# Shaping a minibinder against the amidase Sle1

A tryptophan, with its broad, flat ring, sits on a helix in the site studied here, beside a loop that carries an aspartate, a methionine and an arginine. The target is the bacterial N-acetylmuramoyl-L-alanine amidase Sle1, and the binder is a helical minibinder of 83 residues.

Target sequence: MALTDKYQKLTDTAKQQKVANLSAREQDGVLYVSGKAPSEAVKQRLWDIHGEIDPDMRAGDLVLNIEVDAGSASKLETGAETSYTVQKGDSLSKIAKNYPGLTWQNIFEANKDQIKNPDLIHPGQKLKIPSK

Starting binder sequence: SSKEEIIDAVAEEIRKRLEKNAKEGPLTHTAAKNVVSRVAAGYPELADKFDDAKDKLKGTEVPEDKVDEIVEEIREDVKAMAS

Backbone model:
Amino acid sequence: MALTDKYQKLTDTAKQQKVANLSAREQDGVLYVSGKAPSEAVKQRLWDIHGEIDPDMRAGDLVLNIEVDAGSASKLETGAETSYTVQKGDSLSKIAKNYPGLTWQNIFEANKDQIKNPDLIHPGQKLKIPSK
Amino acid sequence: SSKEEIIDAVAEEIRKRLEKNAKEGPLTHTAAKNVVSRVAAGYPELADKFDDAKDKLKGTEVPEDKVDEIVEEIREDVKAMAS
């Protein structure tokens, strides 16, 4: 039985529960499943399904790396977020230089609700600056 | 504190499951880490800390006689992260 078949209930449930960036890859007899769950409850549900499939946890053929998406799971980052107001002449890459360890892609991903094209930002626009 | 009591309770549940599951022979490194993550998933406030602690474990099999050592490492790491 292929590992994708064995764990089909787990991956199907992840899709149904809207786990973002869901990936399932088999390598060397281990299925690697990763994604961003919208809540802790969804993450816990996936671990429960793992326990239904492998009750003794002896198989060792699944690695489940599910993060909880801070934007979906909660407003946890609302009090901890730093914001930056775009100024004339800014780009995401120029703005990112002000925050060591942060890339323009990090800023873009944190602001996909308002930015569809990372090259098109406007003065006065408030950007969320994620913590690493 | 009540936080440390919860950490101890989670660690003891992990120990019981690892001991039970290792009776049929040593657990693979992945299998043992899965036990930790499955128990921790029921405690969302601590789940990330237990996940981090389990990832510090080196990739060897976990025989029954190593379970206590592994659980104590995890317990201490989680307490340090939570303090």

The binder's second helix lies across the target's Trp47 and Met57. Its first helix and the following loop meet the target's Asp56 and Arg58, while its third helix reaches the target's Lys43. Each round makes one substitution in the parent sequence, meaning the best design so far. All structures and outcomes here are computed predictions, not laboratory measurements.

## The two ends of the interface

The first round changes the binder's Pro44 to Arg. This proline sits in the loop after the second helix and rests against the target's Glu40. The binder bearing Arg44 is predicted to stick to the target far worse than the parent sequence, and it has no dependable bound arrangement. An arginine near a glutamate looks attractive, but the loop may rely on the rigidity of proline. Pro44 stays.

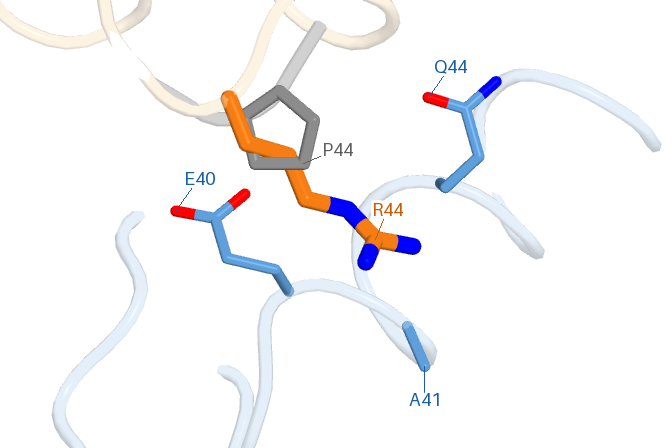
Binder Pro44 to Arg, with the old side chain in gray, the new one in orange, and the target's Glu40, Ala41 and Gln44 in blue. Each close-up shows one of several predicted models, with close polar atoms joined by dashes; the text counts only contacts that most of the models share.

Next, in the binder's first helix, comes Asn21 to Asp. The asparagine touches the target's Asp56 and hydrogen-bonds to that residue's backbone, while its own backbone bonds to the target's Arg58. The Asp21 variant performs far worse than the parent sequence in the prediction and cannot be placed reliably. Aspartate keeps the shape but brings a negative charge, which Asp56 probably repels.

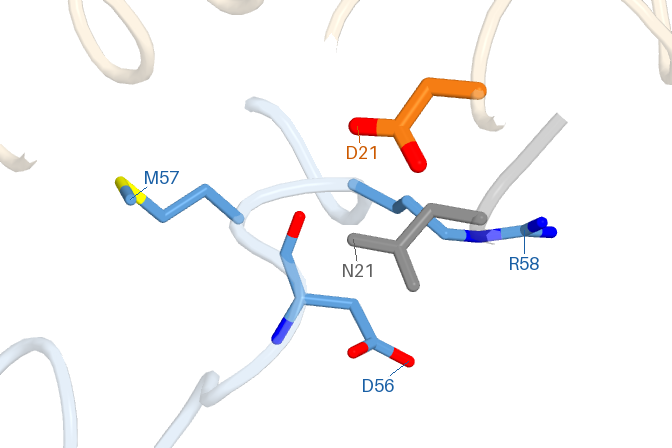
Binder Asn21 to Asp, beside the target's Asp56, Met57 and Arg58.

## Along the second helix

The binder's Ser37 lies against the target's Trp47, and this round changes Ser37 to Trp. Predicted binding goes down sharply, and no convincing complex emerges. Aromatic rings can stack well, but a likely difficulty here is that the space beside Trp47 fits a serine and has no room for another indole.

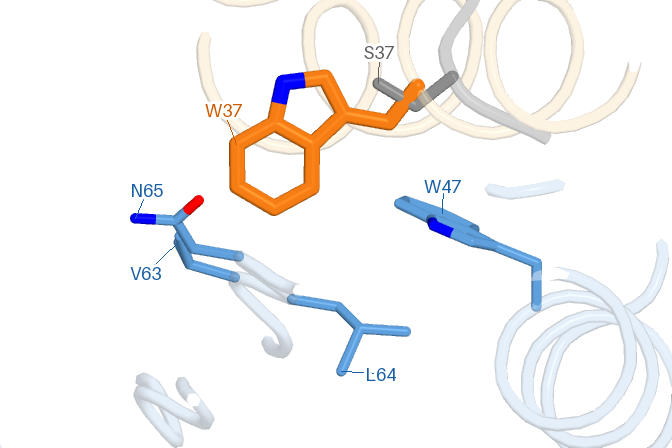
Binder Ser37 to Trp, with the target's Trp47, Val63, Leu64 and Asn65.

One turn back along the binder's helix, the substitution is Asn34 to Ile. The asparagine contacts the target's Trp47 and His50 and hydrogen-bonds to the backbone of its Leu62. The computed effect on binding is strongly detrimental, leaving the binder's position uncertain. Isoleucine's side chain cannot form that hydrogen bond, which may be what holds the helix in register.

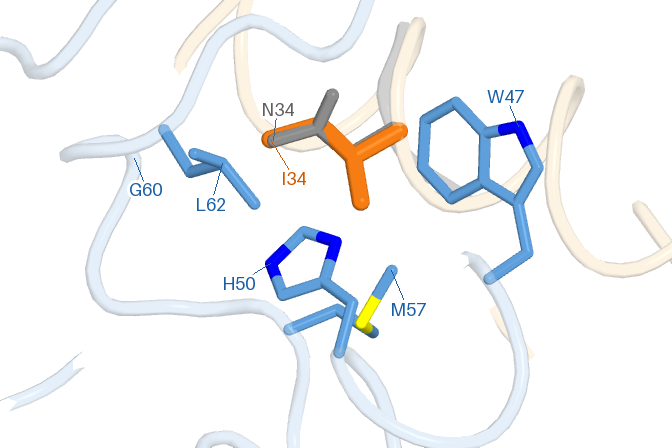
Binder Asn34 to Ile, laid onto the parent's pose near the target's Trp47, His50 and Leu62.

Toward the end of the same helix, the binder's Gly42 only grazes the target's Gln44. With Gly42 to Ala, predicted affinity roughly matches that of the parent sequence. Alanine brushes Gln44 just as lightly, and elsewhere the backbone of the binder's Pro26 gains a hydrogen bond to the target's Arg58. The added methyl group seems to bury little surface, and it is not carried forward.

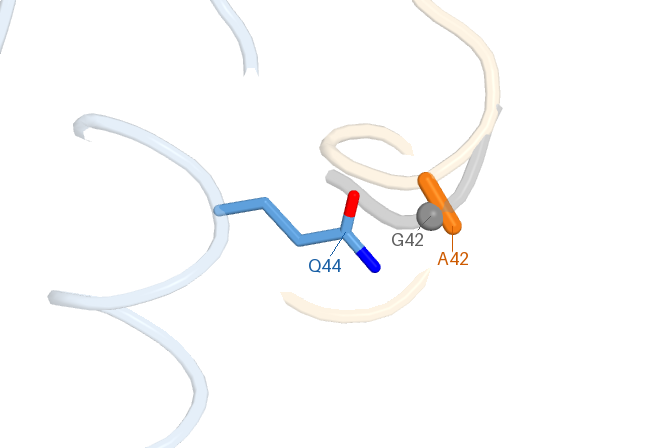
Binder Gly42 to Ala, near the target's Gln44.

The next round changes the binder's Arg38 to Tyr. The arginine stretches across the target's Trp47, Gly51 and Met57. The binder bearing Tyr38 is predicted to hold the target far better than the parent sequence. Tyrosine touches the same residues, but the binder shifts, and its Asn34 now also reaches Met57. Because glycine has no side chain, Gly51 plausibly leaves a shallow, largely nonpolar hollow that suits a rigid ring better than a flexible, charged chain. Tyr38 joins the parent sequence.

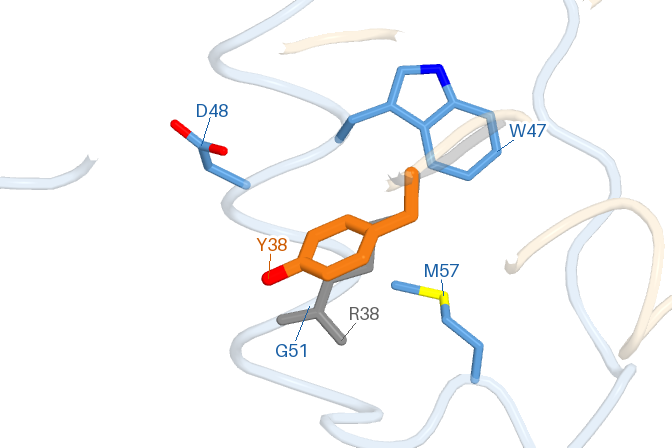
Binder Arg38 to Tyr, with the old binder laid onto the new pose by the target's Trp47, Gly51 and Met57.

## Facing the target's Arg58 and Lys43

The binder's Ala31, early in the second helix, sits against the target's Arg58. This round changes Ala31 to Tyr. The variant is predicted to perform far worse than the parent sequence, with no trustworthy placement on the target. Alanine probably allows a close approach to the target's loop that a large ring obstructs.

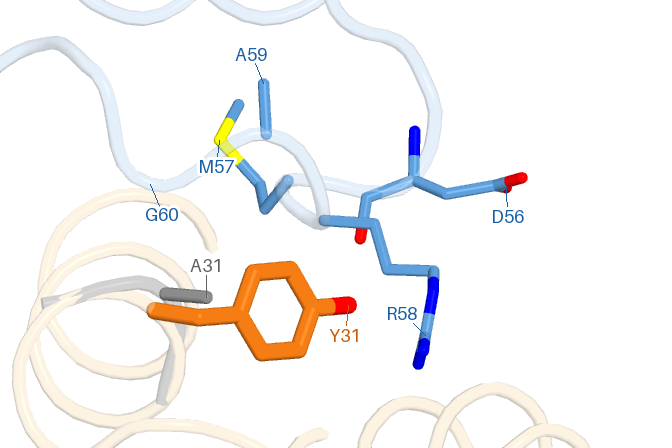
Binder Ala31 to Tyr, laid onto the parent's pose beside the target's Asp56 through Gly60.

In the current parent sequence, Glu24 of the first helix forms a salt bridge with the target's Arg58. With Glu24 to Ala, modelled binding stays about where it is. Alanine still touches Arg58, and the binder's Asp48 picks up a salt bridge with the target's Lys43. Either the original charge pair contributes little or the new one compensates. The parent sequence keeps Glu24.

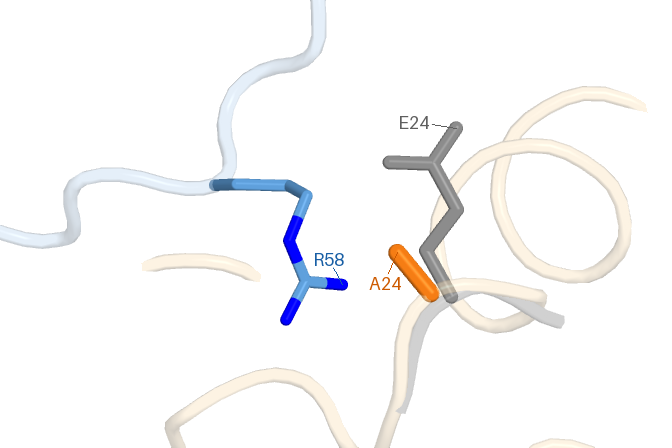
Binder Glu24 to Ala, with the old binder laid onto the new pose by the target's Arg58.

Another salt bridge links Asp51, in the binder's third helix, to the target's Lys43. The predicted effect of Asp51 to Ala on binding is detrimental. Alanine makes no lasting contact with the target, so the lost charge pair is the likely cost, and Asp51 stays. Together with the previous round, this shows why each salt bridge needs its own test.

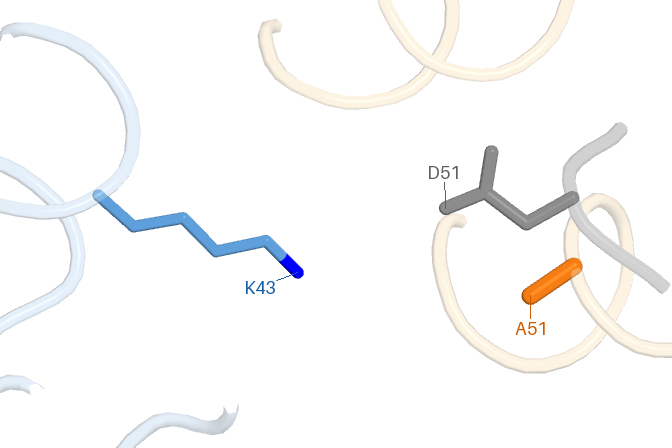
Binder Asp51 to Ala, opposite the target's Lys43.

## The Trp47 patch and the third helix

Back on the binder's second helix, Ala41 contacts the target's Gln44 and Trp47. With Ala41 to Val, predicted affinity increases relative to the parent sequence. The binder settles into a shifted position, where valine keeps those contacts and adds the target's Lys43. Its extra methyl groups probably fill spare room against the target's helix. Val41 is carried forward alongside Tyr38.

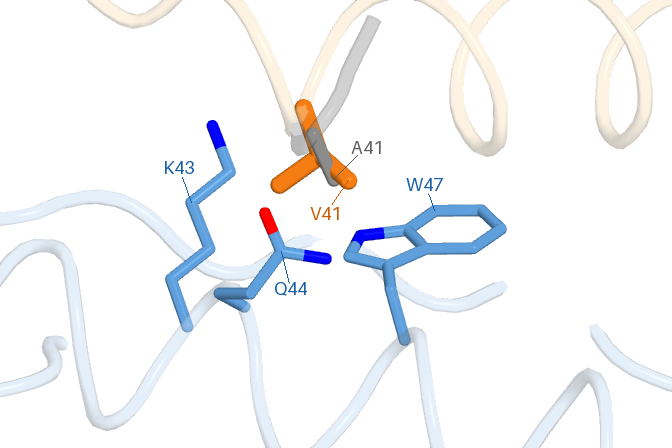
Binder Ala41 to Val, among the target's Lys43, Gln44 and Trp47.

The next substitution is the binder's Asn34 to Phe. By now the asparagine touches the target's Trp47, His50 and Met57, and it still bonds to the backbone of Leu62. The binder bearing Phe34 is expected to stick far worse than the parent sequence, and its docking becomes unreliable. Like isoleucine, phenylalanine offers hydrophobic surface in place of an amide, which strengthens the inference that the hydrogen bond matters, although crowding may contribute.

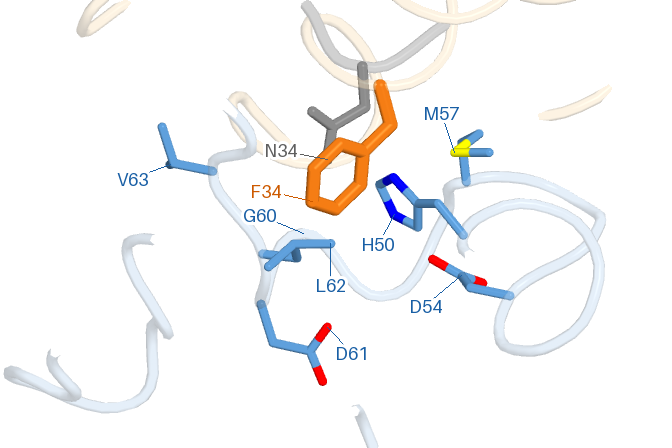
Binder Asn34 to Phe, laid onto the parent's pose near the target's His50, Met57 and Leu62.

In the binder's third helix, Lys49 has no persistent contact with the target. The Lys49 to Leu variant performs on par with the parent sequence in the prediction. Leucine finds no steady partner either, so the position appears to lie outside the interface. Lys49 is retained.

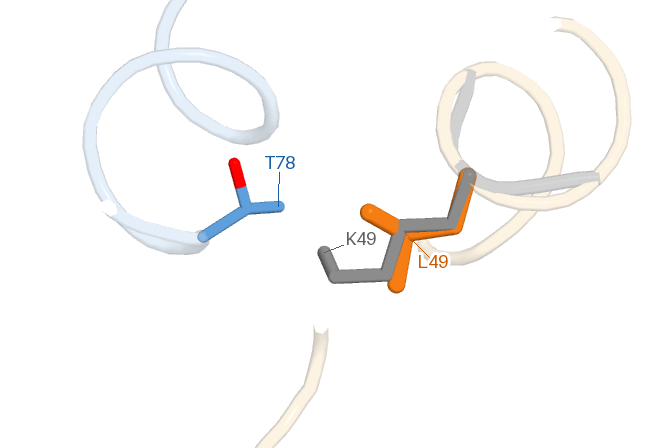
Binder Lys49 to Leu, with the old binder laid onto the new pose and the target's Thr78 drawn.

## The Asp56 loop and the rim of the site

This round changes the binder's Asn21 to Arg, at the position that touches the target's Asp56 and hydrogen-bonds to both Asp56 and Arg58. Predicted binding goes down. Arginine leaves Asp56 to lie against Arg58 and bond to its backbone, while the binder's Gly25, Leu27 and Ala31 all lose their hold on Arg58. The long side chain seems to disturb a fit that several neighbors share, and it is not kept.

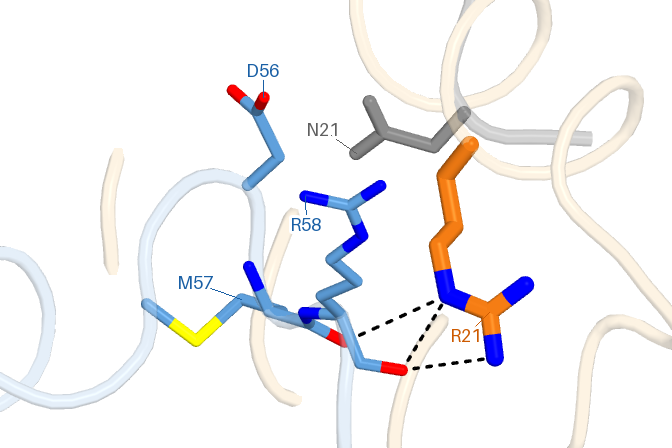
Binder Asn21 to Arg, beside the target's Asp56, Met57 and Arg58.

In the binder's second helix, Val35 leans on the target's Met57. The computed effect of Val35 to Ile on binding is essentially neutral. Isoleucine meets the same methionine, and the binder's Asn21 gains some packing against the target's Arg58. Valine apparently supplies enough hydrophobic contact already, and it stays.

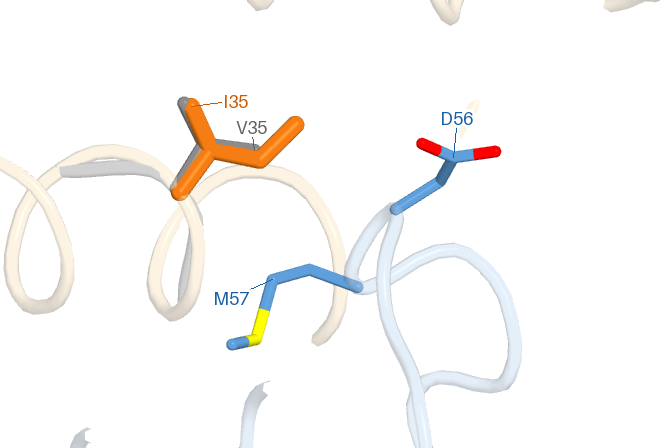
Binder Val35 to Ile, with the old binder laid onto the new pose by the target's Asp56 and Met57.

At the rim, Asp48 of the binder's third helix makes only glancing contact with the target's Lys43. With Asp48 to Glu, predicted affinity is about level with that of the parent sequence. The longer acid has no stable target contact, though the binder's Asn21 again gains packing against the target's Arg58. So marginal a contact with Lys43 is probably worth little, and the parent sequence is unchanged.

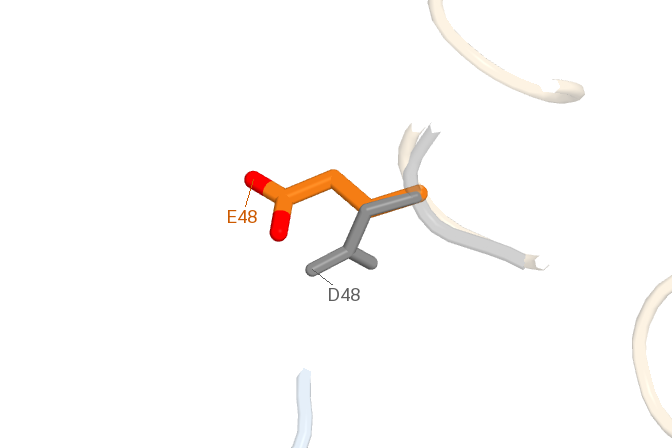
Binder Asp48 to Glu, with the old binder laid onto the new pose and no target residue close enough to draw.

The next round changes the binder's Asn21 to Trp, replacing the amide that bonds to the backbone of the target's Asp56. The binder bearing Trp21 is predicted to stick less well than the parent sequence. Tryptophan still touches Asp56 and keeps the backbone bond to the target's Arg58, but the hydrogen bond to Asp56 goes, and the binder's Glu24 loses its packing and salt bridge with Arg58. As with arginine, bulk probably unsettles the neighboring contacts.

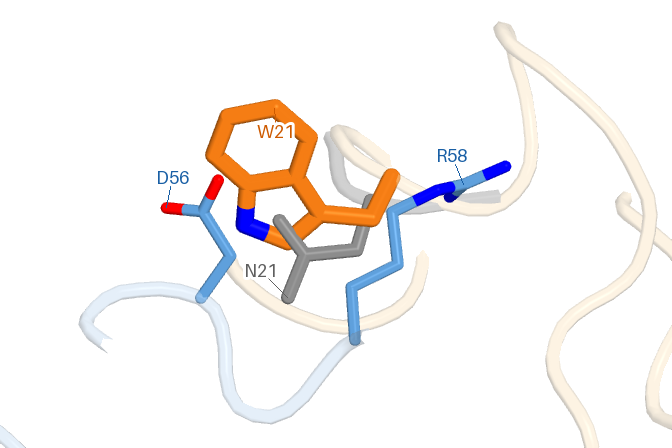
Binder Asn21 to Trp, with the old binder laid onto the new pose by the target's Asp56 and Arg58.

The parent sequence therefore still has Asn21, hydrogen-bonded to the target's Asp56 and Arg58, and this round changes Asn21 to Ala. The variant is predicted to perform better than the parent sequence. Alanine gives up the hydrogen bond to Asp56 but still touches it and keeps the backbone bond to Arg58. The binder shifts, and its Lys20 forms a salt bridge with Asp56. A small, neutral side chain may let the helix settle without the repulsion suspected for aspartate or the crowding suspected for arginine and tryptophan. Ala21 enters the parent sequence.

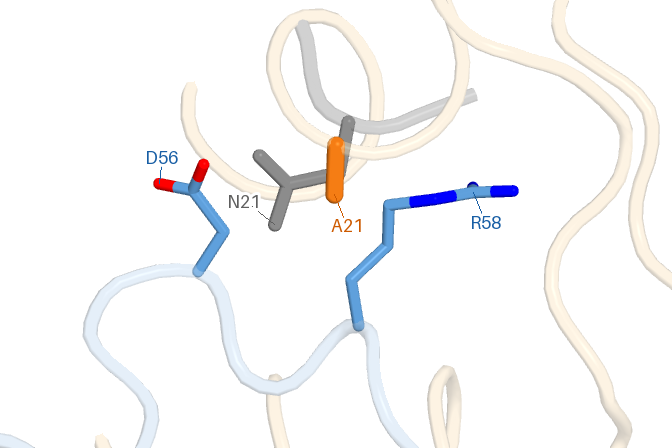
Binder Asn21 to Ala, beside the target's Asp56 and Arg58.

## The center of the interface

The binder's Tyr38 covers the target's Trp47, Gly51 and Met57. With Tyr38 to Val, predicted binding falls steeply, and the complex is no longer well defined. Arginine and tyrosine both span this patch, whereas valine is probably too short, so hydrophobicity alone appears insufficient. Tyr38 stays.

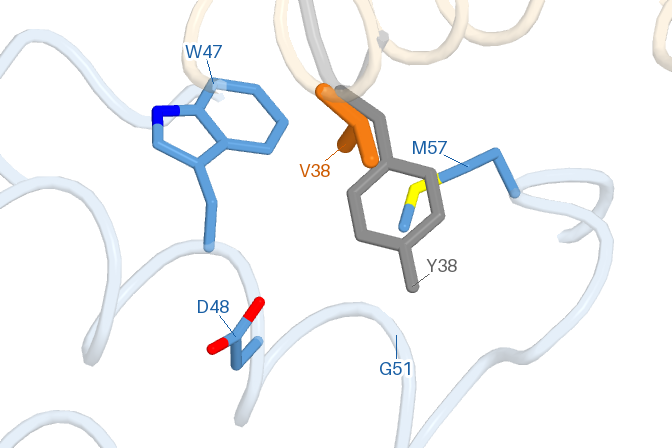
Binder Tyr38 to Val, laid onto the parent's pose near the target's Trp47, Gly51 and Met57.

The next substitution is the binder's Ala31 to Phe, where alanine still rests against the target's Arg58. The modelled effect on binding is strongly detrimental, and the binder finds no credible seat. Phenylalanine fares as tyrosine does, which points to the size of the ring, more than tyrosine's hydroxyl, as the likely obstacle. Ala31 stays.

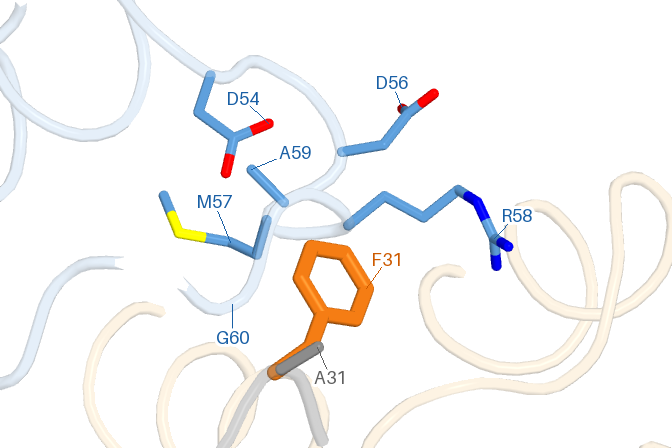
Binder Ala31 to Phe, laid onto the parent's pose near the target's Asp56, Met57, Arg58 and Gly60.

## What Sle1 asks of a binder

The best design combines Arg38 to Tyr, Ala41 to Val and Asn21 to Ala. It is predicted to bind far better than the starting design, with a confidently modelled interface.

Final binder sequence: SSKEEIIDAVAEEIRKRLEKAAKEGPLTHTAAKNVVSYVAVGYPELADKFDDAKDKLKGTEVPEDKVDEIVEEIREDVKAMAS

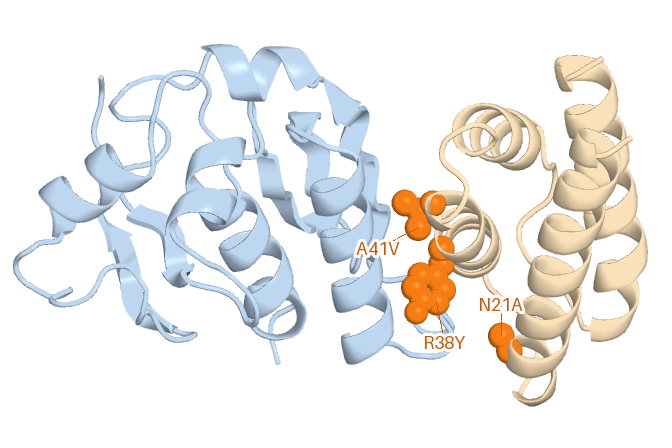
The final complex, with the target in pale blue, the binder in pale orange, and the side chains that differ from the start as orange spheres.

The predictions favor a helix fitted closely over the target's Trp47 and Met57. On the binder, that means an aromatic side chain with tyrosine's reach at position 38, a compact branched hydrophobe at 41, valine or isoleucine at 35, and an asparagine at 34 to bond with the target's backbone. Facing the target's Asp56 and Arg58, they favor small, neutral residues at binder positions 21 and 31, with backbone hydrogen bonds holding Arg58 and the binder's Lys20 pairing with Asp56. At the other end, they favor keeping the binder's Pro44 and an acid at position 51 opposite the target's Lys43.

Binder positions 24, 42, 48 and 49 tolerate the substitutions tried without predicted benefit. The changes to avoid, according to the predictions, are large rings at 31 or 37, bulk or negative charge at 21, hydrophobic replacements at 34, a short side chain at 38, arginine at 44, and loss of the acid at 51.